# Minibinder variants against a YqiA/YcfP family alpha/beta fold hydrolase

Target sequence: RSLVGSSLGGFYASWVALQKPGCTSVVLNPAVNPARDLERYIGEQTAWHDPAEHFYFRPEYIAELRALDVRGLDPAGPQLAIIAKGDELLDWREMAARYAGAQVRRLEGGDHALSAFPDHLGEVVAFCGLVDRGLL

Starting binder sequence: RTKHLVPADRPSESPREIARRVEAAYDTGEGADETIEARSADEEAAALLALHEEGVRRSRQTPFQMIDMSQVIVIQ

The predicted pose of the binder on its target:
């Protein structure tokens, strides 16, 4: 069983993977220090699925993000990090440093959304131990 | 049809609550709002691609939303 998470989802996937010895994980342009990165967004925010839906991003959430931060620790199971040097929101050098113990794929360009993810789908599927049963 | 971890986009859900939902989904093989069904490798790959494509289409709104709209998917 594997986890695949991007950005803040990569942060959460790494926290779970550290807790679960059998967990394989893949992180895509992972957030490394979301407590730092999101502190300026304390206040009213809009849900991305519905622009009419609002919520308050609370100061307490920053403290919770710090408590979940497992930088300096590596999971027992395999981990792949796909990191785009072209990420316009988060610093790829911080990602590479944080995930130095993982298998790292550095993309020479790309973006935070990882628009070219379909080109890497086969690598992710193979890393998670999935077999294409349609060919058998 | 495919088992997914629903995005952490519920209003007022805290980071600790989200982390626990991801952990619970991993432990049971169930998403926070979905039940795991039998899946082939092709179905898992299609689910990954579909979820990523939806994220790309919606990621251009604000920097907060681009960081926060990320998802965690449980793969069998």
């Amino acid at each position: 069983r594997s986890l695949v998470g991007s950005s803040l989802g990569g942060f959460y996937a790494s926290w779970v993977a550290l807790q679960k010895p059998g967990c394989t994980s893949v992180v895509l342009n992972p957030a490394v220090n979301p407590a730092r990165d999101l502190e300026r967004y304390i206040g009213e925010q809009t849900a991305w699925h519905d622009p009419a839906e609002h919520f308050y991003f609370r100061p307490e959430y920053i403290a919770e993000l710090r408590a979940l931060d497992v930088r300096g620790l590596d999971p027992a199971g395999p981990q792949l990090a796909i990191i785009a040097k072209g990420d316009e929101l988060l610093d790829w050098r911080e990602m590479a440093a944080r995930y130095a113990g993982a298998q790292v794929r550095r993309l020479e360009g790309g973006d935070h959304a990882l628009s070219a993810f379909p080109d890497h789908l086969g690598e992710v599927v193979a890393f998670c131990g999935l077999v294409d049963r349609g060919l058998l | 049809r495919t088992k997914h971890l629903v995005p952490a986009d519920r209003p007022s859900e805290s980071p600790r609550e989200i982390a626990r939902r991801v952990e619970a989904a991993y432990d049971t093989g169930e998403g926070a709002d979905e039940t795991i069904e039998a899946r082939s490798a092709d179905e898992e790959a299609a689910a990954l691609l579909a979820l990523h494509e939806e994220g790309v289409r919606r990621s251009r709104q604000t920097p907060f939303q681009m960081i926060d709209m990320s998802q965690v998917i449980v793969i069998q």

All structures and outcomes below were predicted by computation, and none was measured experimentally.

## Trial 1

With phenylalanine in place of Val22, glutamate in place of Tyr26 and tryptophan in place of Leu48, the binder was predicted to bind far less tightly than the starting design, which remained the template. Originally, Val22 touched target Val16, Tyr26 lay against target Arg1, Leu3, Val16, Lys20 and Cys23, and Leu48 met target Val4 and Leu121. The variant could not be placed reliably on the target. Added bulk or charge at these largely nonpolar sites may have been responsible.

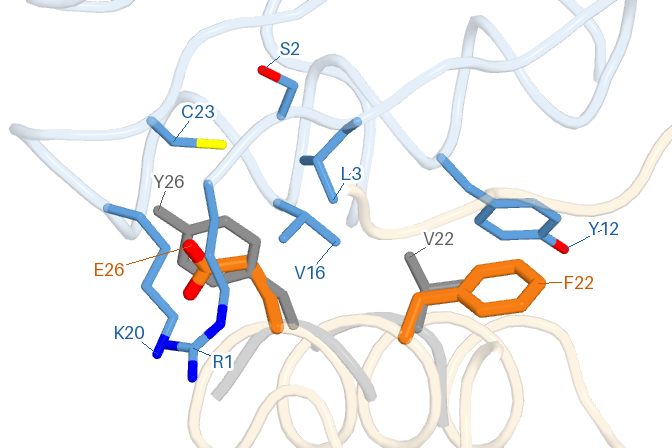
Glutamate in place of Tyr26 and phenylalanine in place of Val22, with old side chains gray, new ones orange, and target residues including Leu3, Val16 and Lys20 blue. Only one of the repeated predictions is pictured each time, with dashes for its possible hydrogen bonds; the description keeps to bonds found in a majority of the models.

## Trial 2

For isoleucine in place of both Glu13 and Ser14, and tyrosine in place of Phe64, predicted binding was down, and the template was kept. Ile13 gained contacts around target Tyr61, but the hydrogen bond from Ser14 to target Glu64 disappeared. Phe64 had touched target Leu38, Tyr41, Gln45, Phe55 and Phe57, whereas tyrosine retained only Tyr41. Either loss could have outweighed the gains.

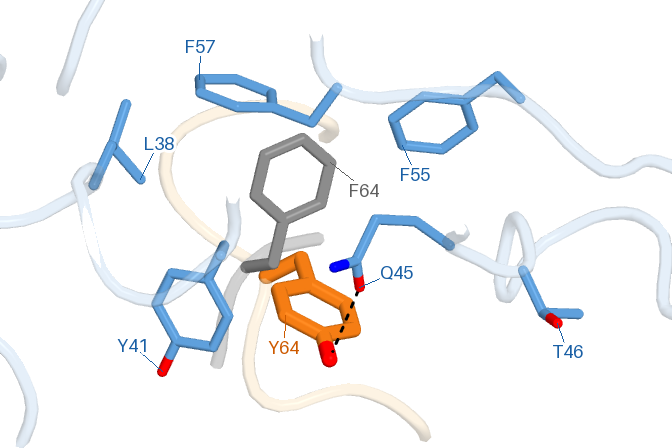
Tyrosine in place of Phe64, with target Leu38, Tyr41, Gln45, Phe55 and Phe57.

## Trial 3

Glycine in place of Ser12 was predicted to be far better for binding, and the variant became the template. Serine had only grazed target Tyr61, while glycine formed a backbone hydrogen bond to it. Glycine permits backbone angles that are unfavorable for other residues, which may have let this loop settle against the target. Distant contacts also shifted, with binder Ile75 reaching target Cys128 and binder Leu48 easing away from target Val4.

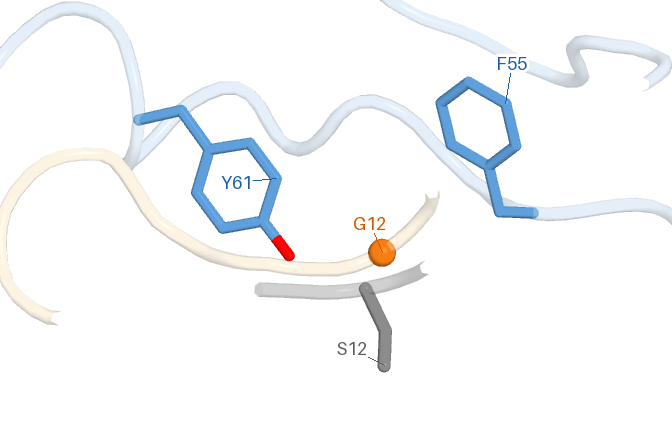
Glycine in place of Ser12, with target Phe55 and Tyr61.

## Trial 4

Methionine in place of Asp9 amounted to a neutral change for predicted binding and was not retained. The template's aspartate had no consistent partner, whereas methionine reached target Trp48 and Phe57. Its flexible, nonpolar side chain suits aromatic surfaces, but the loss of contact between binder Pro15 and target Tyr12 may have offset any benefit.

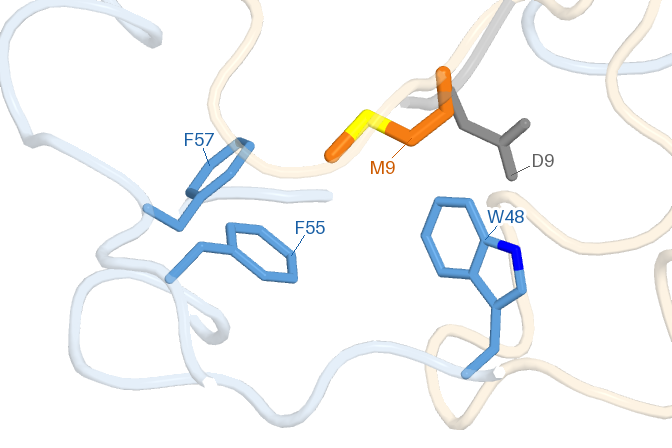
Methionine in place of Asp9, with target Trp48, Phe55 and Phe57.

## Trial 5

With glutamate in place of Ala41, the binder was predicted to bind about as tightly, so the template stood. Alanine, in the second helix, had skimmed target Val131 and Asp132, and the longer glutamate rested against Val131. A charged side chain gains little from a valine, which may explain the lack of effect.

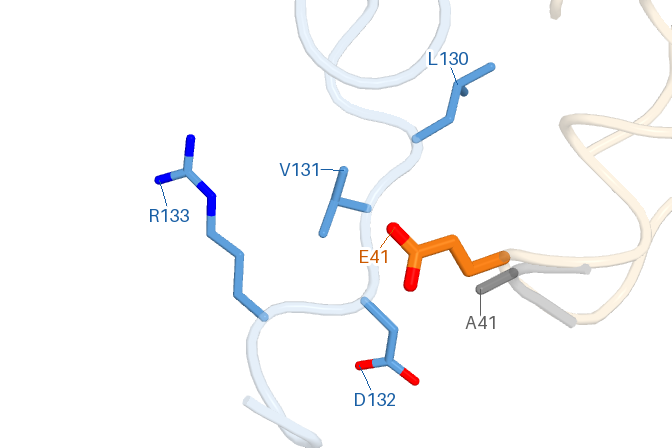
Glutamate in place of Ala41, with target Leu130, Val131, Asp132 and Arg133.

## Trial 6

For methionine in place of Glu44, predicted binding was down, and the change was dropped. Both side chains lay against target Leu130, so the local contact did not explain the result. Elsewhere, binder Arg1 lost target Leu130 and binder Ala8 lost target Tyr12, suggesting an indirect effect on how the binder sat.

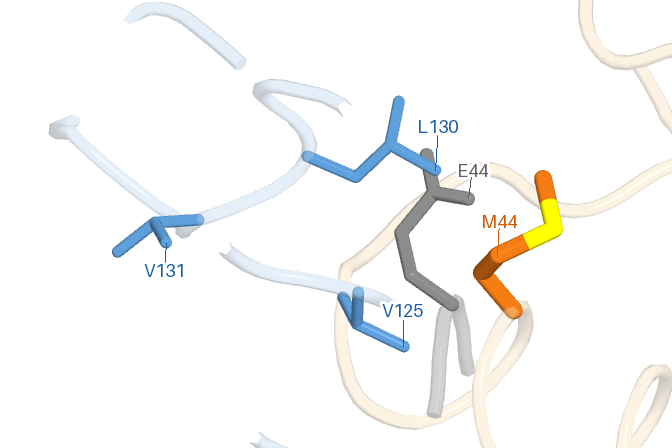
Methionine in place of Glu44, with target Val125, Leu130 and Val131.

## Trial 7

Alanine in place of Tyr26, asparagine in place of Leu48 and threonine in place of Ser70 were together predicted to be far worse for binding and were discarded. Ala26 kept the backbone hydrogen bond to target Arg1 but lost all of the ring's packing. Leucine had lightly touched a hydrophobic patch around target Leu121, where the polar asparagine found no lasting contact. Thr70 kept target Leu8 and added Tyr12, and the binder as a whole shifted. Loss of nonpolar surface from both helices was a plausible cause.

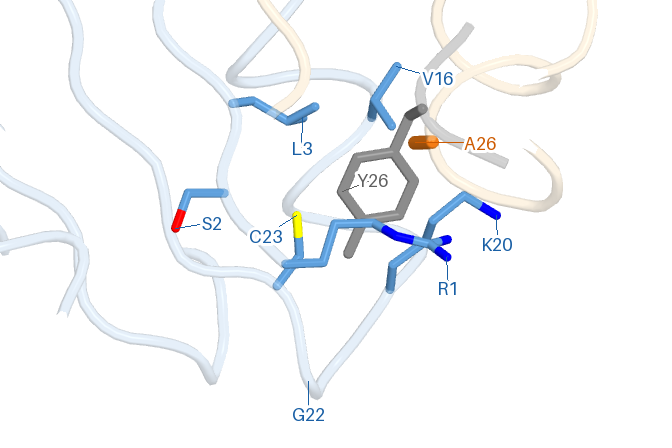
Alanine in place of Tyr26, with target Arg1, Leu3, Val16, Lys20 and Cys23.

## Trial 8

Isoleucine in place of Ser70 counted as neutral for predicted binding, leaving the template unchanged. Like threonine, it preserved the contact with target Leu8 and extended to Tyr12. This loop site therefore seemed to tolerate a branched side chain, pointing to the other two changes as the likelier causes of the decline in trial 7.

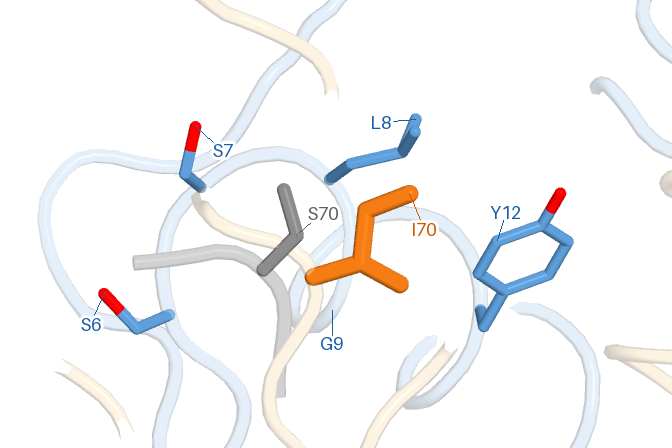
Isoleucine in place of Ser70, with target Ser7, Leu8 and Tyr12.

## Trial 9

With alanine in place of Ile18, phenylalanine in place of Tyr26 and alanine in place of Glu44, the binder was predicted to bind less tightly, and the template was kept. Ala18 still touched target Tyr12, Phe26 reproduced the tyrosine's contacts, and Ala44 still met target Leu130. The contacts thus offered no clear explanation, although the smaller side chains, the missing hydroxyl or the lost charge could have mattered.

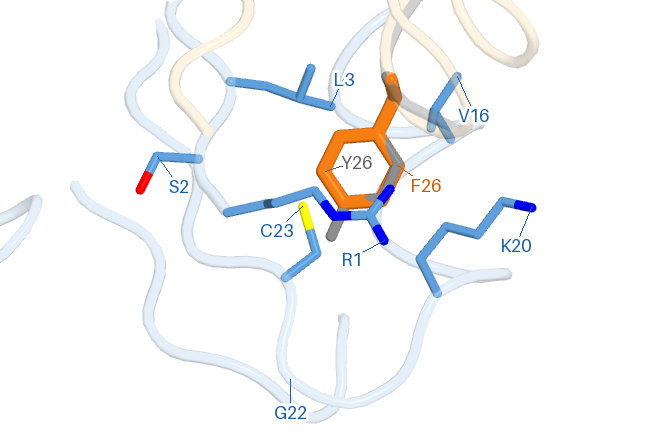
Phenylalanine in place of Tyr26, with target Arg1, Leu3, Val16, Lys20 and Cys23.

## Trial 10

For phenylalanine in place of Lys3, proline in place of Ala41 and glutamate in place of Asp42, predicted binding was up, and all three entered the template. Lysine had only brushed target Leu130, whereas Phe3 packed against it. Pro41 made marginal contact, and position 42 had no regular partner before or after. Binder Leu48 also settled onto target Phe117 and Val124. Fuller hydrophobic packing may account for the gain, but no single change could be credited.

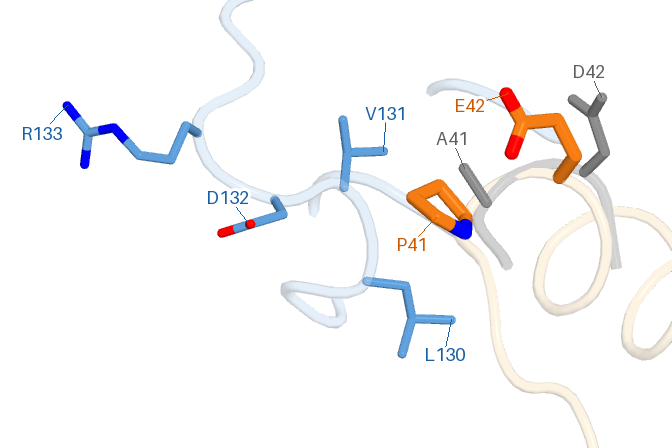
Proline in place of Ala41 and glutamate in place of Asp42, with target Leu130, Val131, Asp132 and Arg133.

## Trial 11

Leucine in place of Arg20 was a neutral change for predicted binding and was not carried forward. Both residues made only glancing contact with target Trp15. Leucine can pack well on an indole ring, but this position in the first helix was probably too peripheral to benefit.

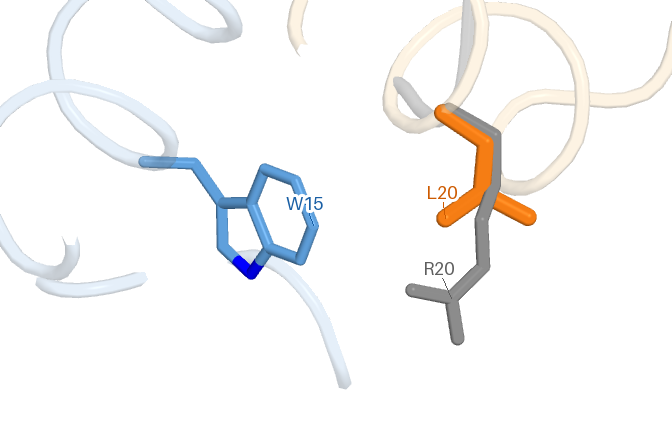
Leucine in place of Arg20, with target Trp15.

## Trial 12

With arginine in place of Glu44, methionine in place of Pro63 and glutamine in place of Phe64, the binder was predicted to bind less tightly, so the template stood. Arg44 stayed against target Leu130 and added a hydrogen bond to its backbone. Met63 reached target Thr46, whereas proline had grazed Trp48. Position 64 exchanged packing against target Gln45 for a backbone hydrogen bond to Tyr41. Charge reversal, a more flexible loop or the missing aromatic ring may have cost more than the new bonds supplied.

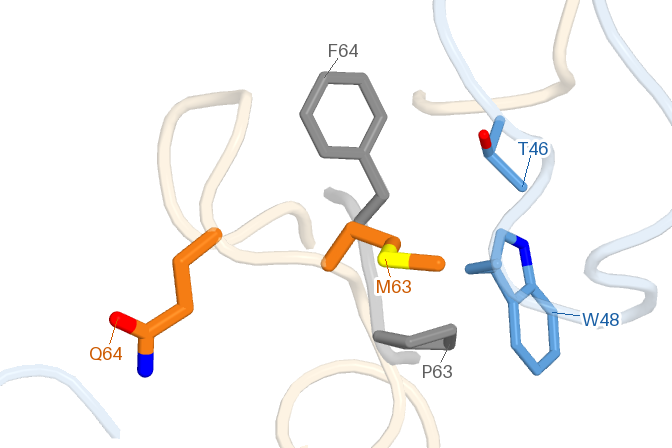
Glutamine in place of Phe64 and methionine in place of Pro63, with target Thr46 and Trp48 and the old binder superposed on the new pose.

## Trial 13

Lysine in place of Leu48, asparagine in place of Leu49 and histidine in place of Asp68 were predicted to be far worse for binding, and none was kept. Lys48 retained target Leu121 and reached Leu136 but lost Phe117 and Val124. Asn49 gave up target Pro118 and Leu121. Asp68 had made backbone hydrogen bonds to target Ser7 and His112, whereas histidine lay against target Leu8, Phe55 and Phe57. Polar residues probably suited the hydrophobic target helix poorly, though the altered loop contacts may also have contributed.

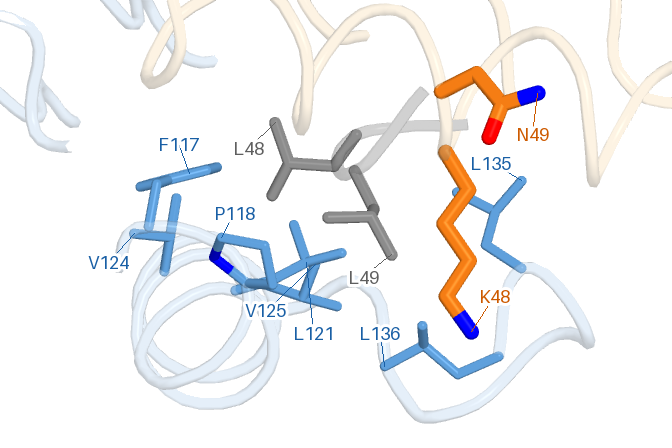
Lysine in place of Leu48 and asparagine in place of Leu49, with target Phe117, Pro118, Leu121 and Val124.

## Trial 14

Alanine in place of Ile18 amounted to a neutral change for predicted binding, and the template was retained. Both residues touched target Tyr12, so the extra bulk of isoleucine seemed dispensable. This suggested that position 26 or 44 lay behind the decline in trial 9, although that trial used an earlier template.

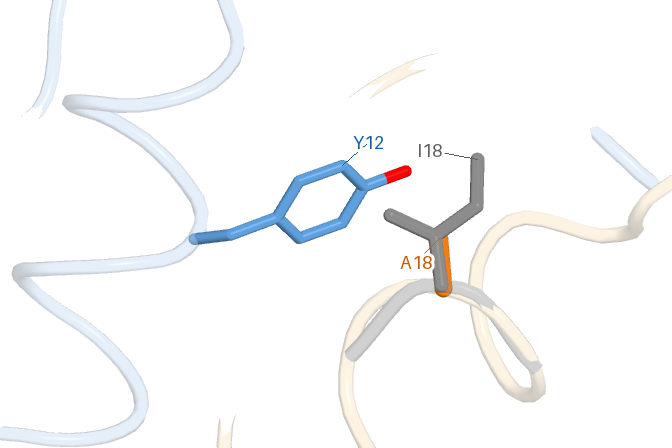
Alanine in place of Ile18, with target Tyr12.

## Trial 15

With leucine in place of Arg10, glutamine in place of Tyr26 and isoleucine in place of Met69, the binder was predicted to bind less tightly, and the variant was set aside. Leu10 reached target Leu8 and Phe57, whereas arginine had only skimmed Trp48. Ile69 added backbone hydrogen bonds to target Ser7 and Leu8. Gln26, however, lost target Val16, Lys20 and Cys23 and the backbone hydrogen bond to target Arg1. Removing the ring may have outweighed the gains in the loops.

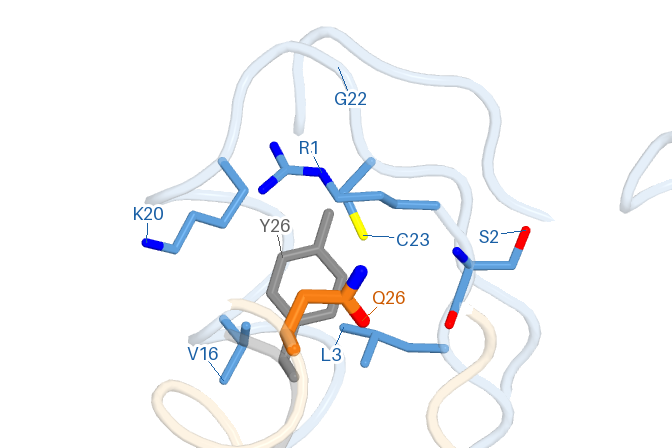
Glutamine in place of Tyr26, with target Arg1, Leu3, Val16, Lys20 and Cys23.

## Trial 16

For phenylalanine in place of binder Arg1, serine in place of Arg10 and isoleucine in place of Leu48, predicted binding was down, and the template was kept. Phe1 met target Leu130 as arginine had, and Ser10 lost a marginal contact with target Trp48. Ile48 held target Phe117 and Leu121 but not Val124. Branching nearer the backbone may have fitted this patch less well, although that change was not isolated.

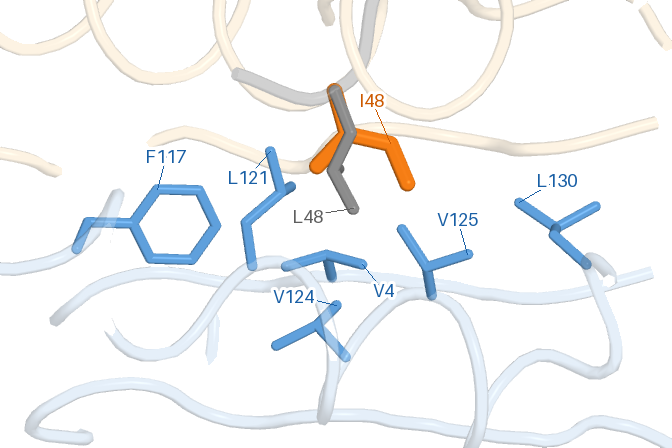
Isoleucine in place of Leu48, with target Val4, Phe117, Leu121 and Val124.

## Final design and target preferences

The best design was that of trial 10, predicted to bind far better than the start. It carried phenylalanine in place of Lys3, glycine in place of Ser12, proline in place of Ala41 and glutamate in place of Asp42.

Final binder sequence: RTFHLVPADRPGESPREIARRVEAAYDTGEGADETIEARSPEEEAAALLALHEEGVRRSRQTPFQMIDMSQVIVIQ

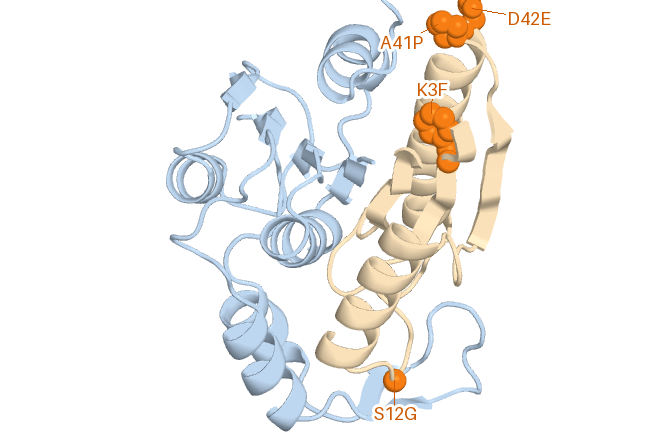
The final complex, with the target pale blue, the binder pale orange and side chains differing from the start as orange spheres.

The predictions most clearly favored glycine at binder position 12, beside target Tyr61. They also favored tyrosine at 26, against target Leu3, Val16 and Lys20, and leucines at 48 and 49, against the hydrophobic helix around target Leu121. Phenylalanine at 64 and the combination of Phe3, Pro41 and Glu42 were preferred as well. Apart from the glycine, these preferences were inferred from grouped changes. Binder Gln71, Ile73 and Ile75 paired through their backbones with target Ser6, Val4 and Ser2, and binder Glu23 and Asp27 formed salt bridges with target Lys20, but none of these was varied.

The predictions argued against small or nonaromatic polar residues at binder position 26, polar residues at 48 and 49, and replacement of Glu44, where methionine alone was detrimental. Extra hydrophobic side chains at 9, 20 or 70 brought no predicted benefit, even where they added contacts.